# Mutating a minibinder against a Lactobacillales phosphoesterase

Target, a phosphoesterase from Lactobacillales: MKILLISDSHGDSQILSDLVARYQDQVDLMLHCGDSELDPGDSIWNVIEPVKGNCDFGPYKAERIIDTPEGRLVYTHGHLYGVKAGVEKFAEYAKKQGCQIAVYGHTHIMDDQVLDGVHLINPGSVSFPRGNYLTPTYAILDWQADQEKVTFYQRNGEKVPEKFLP

Starting binder, 70 residues long: MEILGFTLESITPLPDYLRIKFRKKRELSIYEYQKFRRRLRKELKKVIPIKFVVEARQEGDYVIAIVKEQ

Predicted complex (target, then binder):
Amino acid sequence: MKILLISDSHGDSQILSDLVARYQDQVDLMLHCGDSELDPGDSIWNVIEPVKGNCDFGPYKAERIIDTPEGRLVYTHGHLYGVKAGVEKFAEYAKKQGCQIAVYGHTHIMDDQVLDGVHLINPGSVSFPRGNYLTPTYAILDWQADQEKVTFYQRNGEKVPEKFLP
Amino acid sequence: MEILGFTLESITPLPDYLRIKFRKKRELSIYEYQKFRRRLRKELKKVIPIKFVVEARQEGDYVIAIVKEQ
């Protein structure tokens, strides 16, 4: 299965609509890891599944756990787990919940690592990147049985160059 | 038409979109709800020649789908 991962769009509703149009026939799920700064009633949320970031207002869920045929995924913004200081607390939580995949945002920095048997992913910011790669990004997870392949993309749909991958 | 075993109840054309109503036979998880939306879109691609998006939500005993031009 394929999952579109987006985070930290900070008011850019057009990029979310563009990504839906681009990927709606190619992916099984579209997830937003928070800081959209959109109305919780926005119609885009009938297509993309959001969580609450630290800049969001209203009745968003703080985190979500999704059971899929390939396994269990948790996603959250990460600000409540202190992910700017390290991901160990979030990884420990994900492990306790039986999740293979744990997705977060907040840092605006791409991440793709395994910690204590949990695959941690941050798609970066689709609007305001930080760290070593200052072009906006999103990710696609290709999840098939024992394989969990993450590909990072620029807004135009081109892959992030290998030398900038986490 | 059936999508995930849910039976089509009505199609209501409106000025800017189609409203499609399915009778719900069970609660859907997030994964199943998105699967429902994708399967409905796959069926509609057979007959809608323009670019469109399918939005859906669960309301009581129904899944309500909204089909919009992109």
């Amino acid at each position: 299965m394929k999952i579109l991962l987006i985070s930290d769009s900070h008011g850019d509703s057009q990029i979310l609509s563009d990504l839906v149009a681009r990927y709606q026939d190619q992916v099984d799920l579209m997830l937003h890891c928070g800081d959209s700064e959109l109305d919780p009633g926005d119609s885009i949320w009938n297509v993309i599944e959001p969580v609450k970031g630290n800049c969001d207002f209203g009745p968003y869920k703080a985190e979500r756990i999704i059971d899929t045929p390939e396994g269990r995924l948790v996603y959250t913004h990460g600000h409540l787990y202190g992910v700017k200081a390290g991901v160990e607390k979030f990884a420990e939580y994900a492990k306790k919940q039986g999740c293979q995949i744990a997705v977060y945002g907040h840092t605006h920095i791409m991440d793709d690592q395994v910690l204590d048997g949990v695959h941690l992913i941050n798609p970066g910011s689709v609007s305001f990147p930080r760290g070593n790669y200052l072009t906006p990004t999103y990710a696609i997870l290709d999840w098939q049985a024992d394989q969990e392949k993450v590909t990072f993309y620029q807004r135009n749909g081109e892959k992030v160059p290998e030398k900038f991958l986490p | 038409m059936e999508i995930l075993g849910f039976t089509l109840e009505s199609i209501t054309p409106l000025p800017d979109y189609l409203r499609i109503k399915f009778r719900k036979k069970r609660e859907l998880s997030i994964y199943e709800y998105q699967k429902f939306r994708r399967r409905l879109r796959k069926e509609l691609k057979k007959v809608i020649p323009i670019k469109f998006v399918v939005e859906a939500r669960q309301e009581g005993d129904y899944v309500i789908a909204i089909v919009k031009e992109q």

The site on the target combined acidic residues (Asp25, Asp28, Glu49), a largely nonpolar patch (Met1, Leu29, Ile66, Thr68, Pro69) and a helical stretch bearing Ser43, Asn46 and Val47. The binder faced it mainly with its first helix and third strand. All structures and binding effects described here were computed, and none is an experimental finding.

Each round mutated the incumbent, meaning the best design up to that point.

## Round 1: R41K/V53K

Binder Arg41, in the helix, lay against target Gln24 and formed a salt bridge with Asp25. Binder Val53, in the third strand, only grazed target Val20, Gln24 and Val47. Bearing R41K/V53K, the binder was predicted to bind much less strongly. It could not be placed reliably on the target, and the pair alone did not show which lysine was responsible. The starting design remained the incumbent.

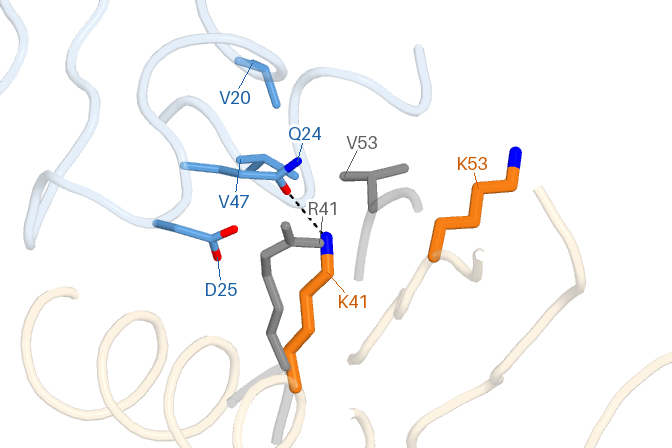
R41K/V53K, with old side chains in gray, new ones in orange, and target Val20, Gln24, Asp25 and Val47 in blue. Throughout, dashed lines are the polar contacts of just the one model drawn; the text follows the consensus of the predictions, so the two can differ.

## Round 2: E55A

Binder Glu55, in the third strand, hydrogen-bonded to target Ser43 and rested against both it and Asn46. Predicted affinity after E55A stood below the incumbent's. Alanine only brushed target Asn46 and Val47, probably being too short to replace the packing, and its methyl group could not hydrogen-bond.

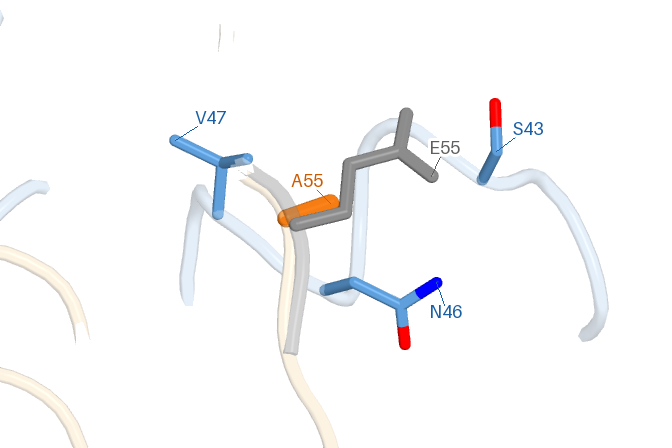
E55A beside target Ser43, Asn46 and Val47.

## Round 3: E55Q/R57G

This round changed binder Glu55, the partner of target Ser43, along with Arg57 on the same strand, which scarcely reached target Asn46. The variant was expected to bind less avidly than the incumbent. Gln55 leaned on target Ser43 and Val47 without the hydrogen bond, and binder Gln70 lost its bond to target Gln24. Those losses may explain the decline, though neither mutation was isolated.

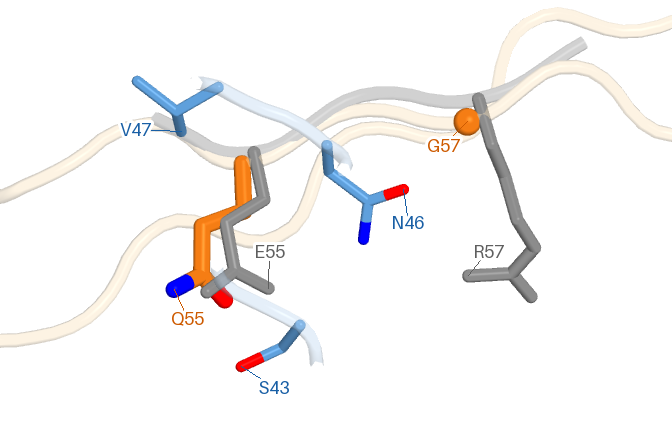
E55Q/R57G with target Ser43, Asn46 and Val47.

## Round 4: F52Y

Binder Phe52, in the third strand, hydrogen-bonded through its backbone to target Gln24. Grafting F52Y onto the incumbent loosened its modelled grip. Tyr52 kept no lasting target contact. Binder Gln34 gained a bond to the backbone of target Asn46, but binder Glu55 stopped packing against Ser43, and binder Gln70 let go of Ala21 and Gln24. The added hydroxyl may have shifted how the binder sat.

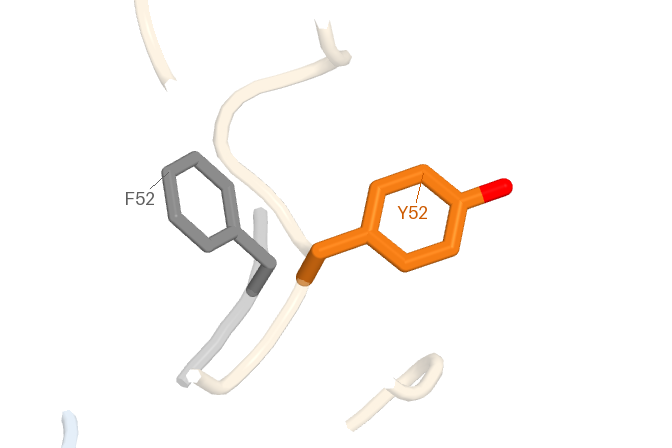
F52Y, with no target residue near enough to be drawn.

## Round 5: Q34I/E55D

Binder Gln34, in the helix, touched target Leu29 and hydrogen-bonded to Glu49 and the Val47 backbone, while binder Glu55 bonded to target Ser43. With Q34I/E55D, the binder was predicted to bind far less strongly. No dependable complex emerged. Isoleucine lacks a hydrogen-bonding side chain and aspartate has less reach than glutamate, so either could have contributed.

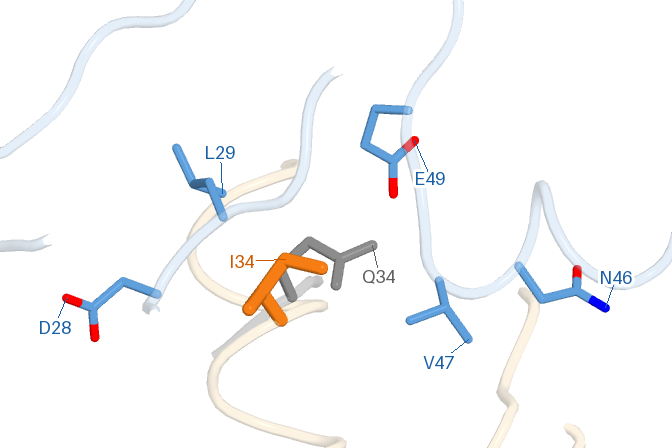
Q34I among target Asp28, Leu29, Asn46, Val47 and Glu49.

## Round 6: R41K

Binder Arg41, which engaged target Gln24 and Asp25, now became lysine with no accompanying mutation. Computed affinity stood far below the incumbent's, and the binder's placement was uncertain. R41K was thus enough to produce a loss like that of round 1. Since lysine kept the charge, the site probably depended on arginine's reach or its flat guanidinium group, which pairs well with a carboxylate.

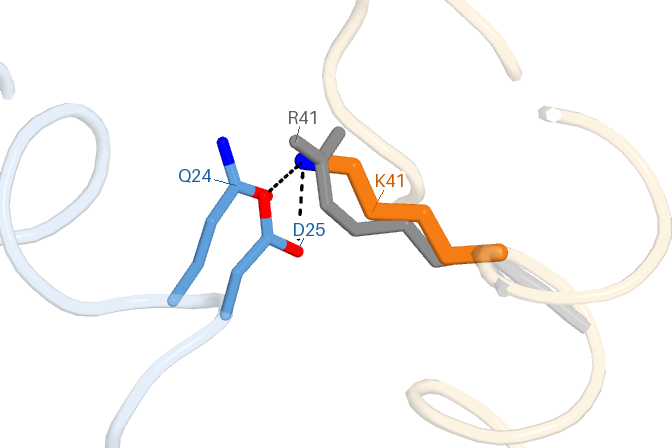
R41K next to target Gln24 and Asp25.

## Round 7: R41Q/K68N

Binder Arg41, paired with target Asp25, changed together with Lys68, a fourth-strand residue that skimmed target Ser43. The variant was expected to bind far less avidly than the incumbent. It had no well-defined binding mode. Losing the salt bridge to a neutral glutamine was a plausible cause, although K68N was not tested alone.

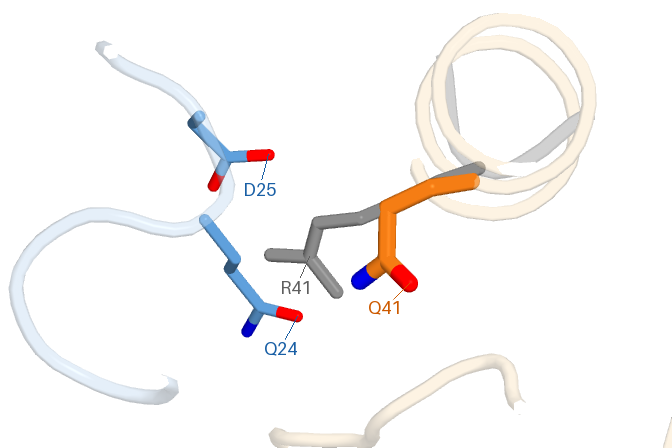
R41Q with target Gln24 and Asp25.

## Round 8: K45H/E55Q

Binder Lys45, a helical turn from Arg41, also formed a salt bridge with target Asp25, and binder Glu55 bonded to target Ser43. Adding K45H/E55Q weakened the incumbent's predicted hold. His45 hardly reached Asp25, while Gln55 bonded to the Ser43 backbone and lay against target Asn46. Histidine, shorter and mostly neutral, was probably a poor partner for aspartate, but E55Q may have shared the blame.

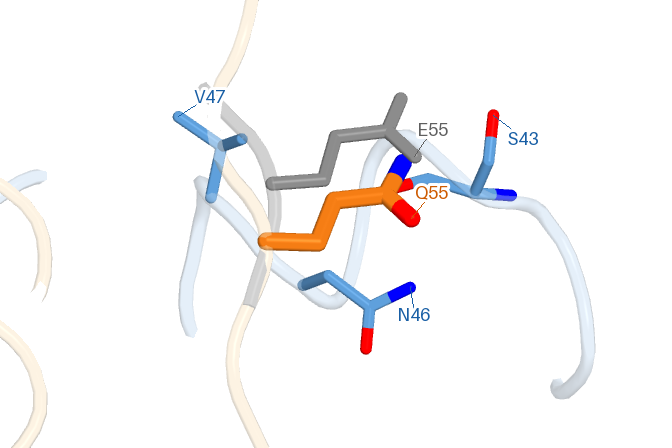
E55Q near target Ser43, Asn46 and Val47.

## Round 9: F6A/R57W

Binder Phe6, in a loop, had no persistent target contact, and binder Arg57 only grazed target Asn46. Bearing F6A/R57W, the binder was predicted to bind more strongly, and it became the incumbent. Ala6 also made no lasting contact, but Trp57 packed against Asn46. Binder Ala56 gained a backbone-to-backbone hydrogen bond with Asn46, and binder Tyr33 came to rest on target Glu49. The broad indole ring may have settled the strand against the target, though a contribution from F6A could not be excluded.

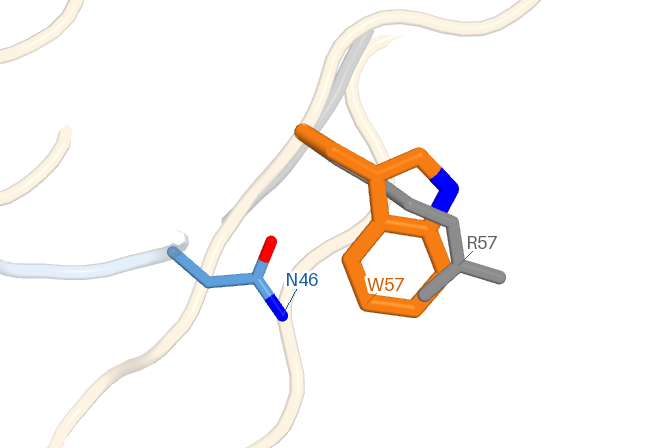
R57W beside target Asn46.

## Round 10: Y31D

Binder Tyr31, in the helix, lay across target Met1, Leu29, Thr68 and Pro69. Modelled affinity after Y31D fell far below the new incumbent's. No reliable pose was found. Aspartate probably gave up the ring's packing while putting a charge against a largely nonpolar surface.

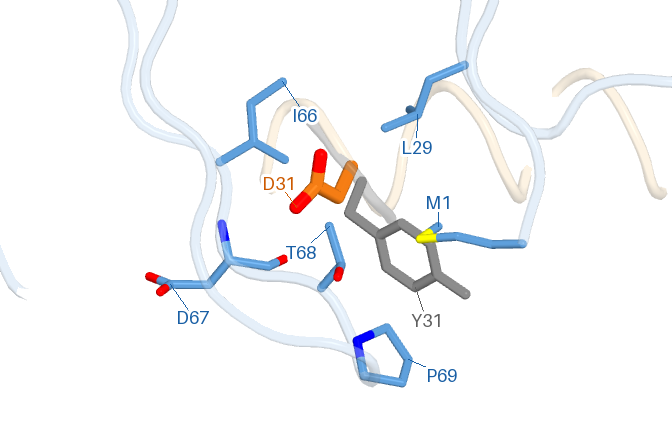
Y31D laid onto the earlier design's pose, with target Met1, Leu29, Ile66, Asp67, Thr68 and Pro69.

## Round 11: R41H/E55D

Binder Arg41 engaged target Gln24 and Asp25, while binder Glu55 bonded to target Ser43 and also touched Asn46 and Val47. The R41H/E55D variant was expected to bind much less avidly than the incumbent. Its position on the target was unresolved. Both replacements were shorter and may have failed to reach their partners.

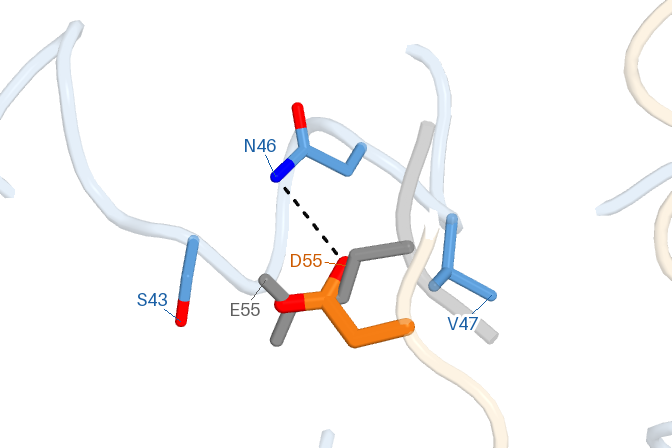
E55D with target Ser43, Asn46 and Val47.

## Round 12: V54A/A56D

In the binder's third strand, Val54 brushed target Val47 and Ala56 shared a backbone hydrogen bond with target Asn46. Grafting on V54A/A56D greatly loosened the incumbent's computed grip. There was no trustworthy pose from which to read a cause. Aspartate may have fitted poorly at this close approach, or losing valine may have destabilized the strand.

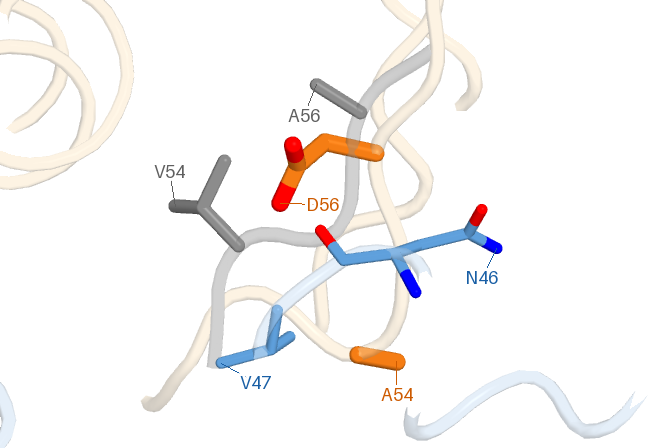
V54A/A56D laid onto the earlier design's pose, with target Asn46 and Val47.

## Round 13: A56Q

Binder Ala56, bonded through its backbone to target Asn46, was next changed alone. Carrying A56Q, the binder was predicted to bind less strongly. The backbone bond survived, but binder Tyr33 and Glu55 lost their packing against target Glu49 and Ser43, respectively. The larger, polar side chain may have nudged these residues out of place.

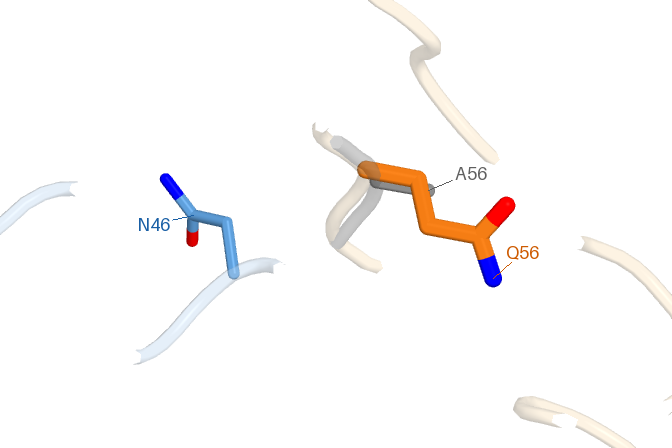
A56Q next to target Asn46.

## Round 14: Q34E

Binder Gln34 sat against target Leu29 and bonded to Glu49 and the Val47 backbone. Predicted affinity after Q34E stood far below the incumbent's, with no convincing pose. Glutamate has nearly glutamine's shape, so chemistry was the likely cause: the mutation removed a hydrogen-bond donor and placed a negative charge beside target Glu49.

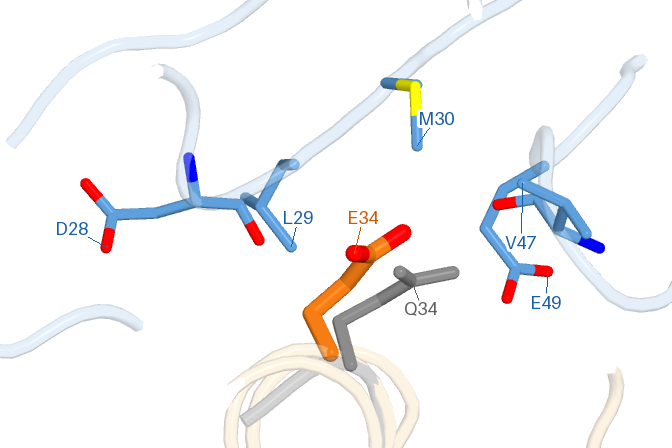
Q34E laid onto the earlier design's pose, with target Asp28, Leu29, Met30, Val47 and Glu49.

## Round 15: A56S

This mutation added a hydroxyl to binder Ala56, the backbone partner of target Asn46. The variant was expected to bind far less avidly than the incumbent. The backbone bond again persisted, but binder Tyr33 no longer packed against target Glu49, and binder Glu55 lost both its packing and its hydrogen bond with target Ser43. Small serine cost more than glutamine had, so bulk alone was an unlikely explanation, and polarity may have mattered.

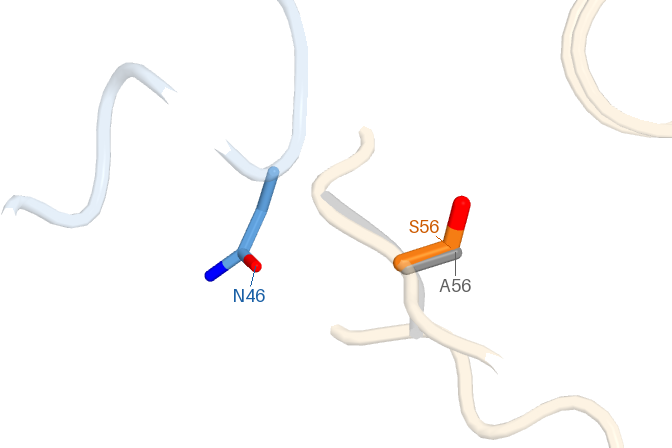
A56S beside target Asn46.

## Round 16: E55M/W57Y

Binder Glu55 bonded to target Ser43, and binder Trp57 rested on target Asn46. Introducing E55M/W57Y loosened the incumbent's modelled grip. Met55 kept the packing against target Ser43, Asn46 and Val47 but lacked the hydrogen bond, while the smaller ring of Tyr57 only skimmed Asn46. Either loss could have accounted for the decline.

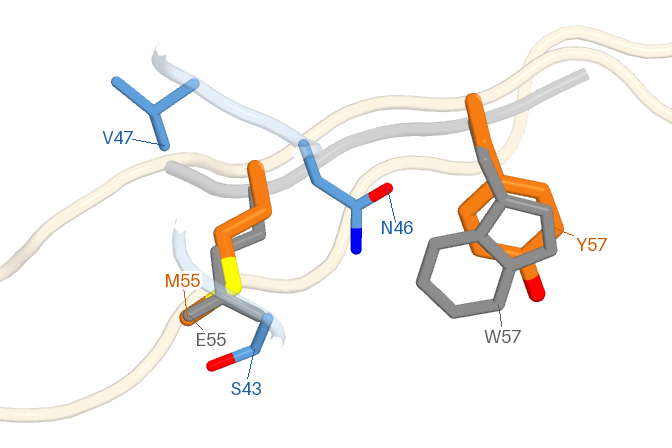
E55M/W57Y with target Ser43, Asn46 and Val47.

## Round 17: Y33K

Binder Tyr33, in the helix, leaned on target Glu49. Bearing Y33K, the binder was predicted to bind much more strongly, and it became the incumbent. Lys33 formed a salt bridge with Glu49. A flexible, positively charged side chain probably complemented that carboxylate better than an aromatic ring had.

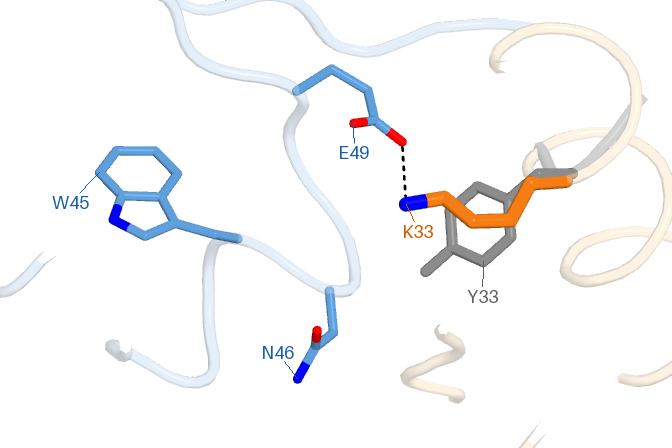
Y33K near target Trp45, Asn46 and Glu49.

## Round 18: Y31L/E55R

Binder Tyr31 covered target Met1, Leu29, Thr68 and Pro69, and binder Glu55 contacted target Ser43, Asn46 and Val47. Computed affinity after Y31L/E55R stood far below the incumbent's. Leu31 no longer reached Pro69, and Arg55 kept only its bond and packing with Ser43. Binder Gln34 stopped packing against target Glu49, and binder Ala56 and Gln70 lost their hydrogen bonds to target Asn46 and Gln24. A smaller side chain on the patch, a reversed charge on the strand, or both may have unseated the binder.

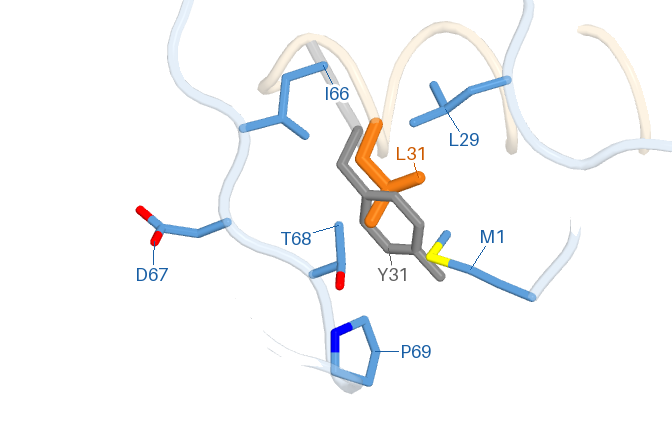
Y31L among target Met1, Leu29, Ile66, Asp67, Thr68 and Pro69.

## The resulting design

The best design carried F6A/Y33K/R57W. It was predicted to bind far more strongly than the starting binder, with a confidently modelled interface.

Its sequence: MEILGATLESITPLPDYLRIKFRKKRELSIYEKQKFRRRLRKELKKVIPIKFVVEAWQEGDYVIAIVKEQ

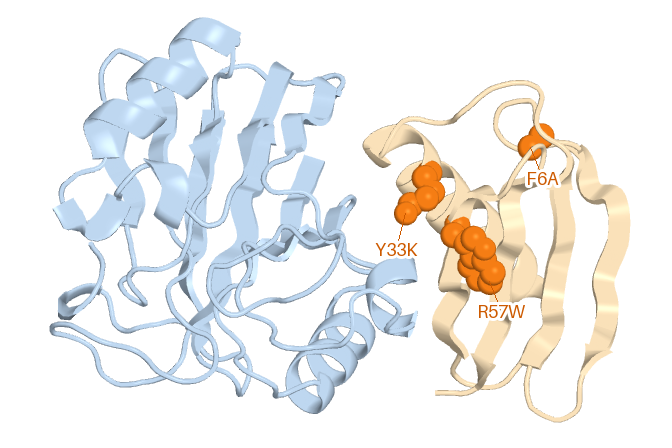
The final complex, with the target in pale blue, the binder in pale orange and the side chains changed by F6A/Y33K/R57W as orange spheres.

## What this target wants from a binder

The predictions favored a helix presenting positive charges to the target's acidic residues: Lys33 to Glu49, Arg38 to Asp28, and Arg41 and Lys45 to Asp25. At position 41, even lysine could not replace arginine. They also favored a neutral hydrogen-bond donor, Gln34, and a broad ring, Tyr31, on the nonpolar patch. An acidic residue at either position was strongly disfavored. Binder Ile30, Arg37, Arg38 and Gln70 made contacts but were never varied, so their preferences remained untested.

Along the binder's third strand, the predictions favored keeping Phe52, Glu55 for its bond to target Ser43, and a small, nonpolar Ala56 over polar replacements. A large ring at position 57 appeared to suit target Asn46, although Trp57 was never tested alone. They also argued against assuming that a similar side chain is a safe one, since R41K, Q34E and A56S each sharply reduced predicted binding.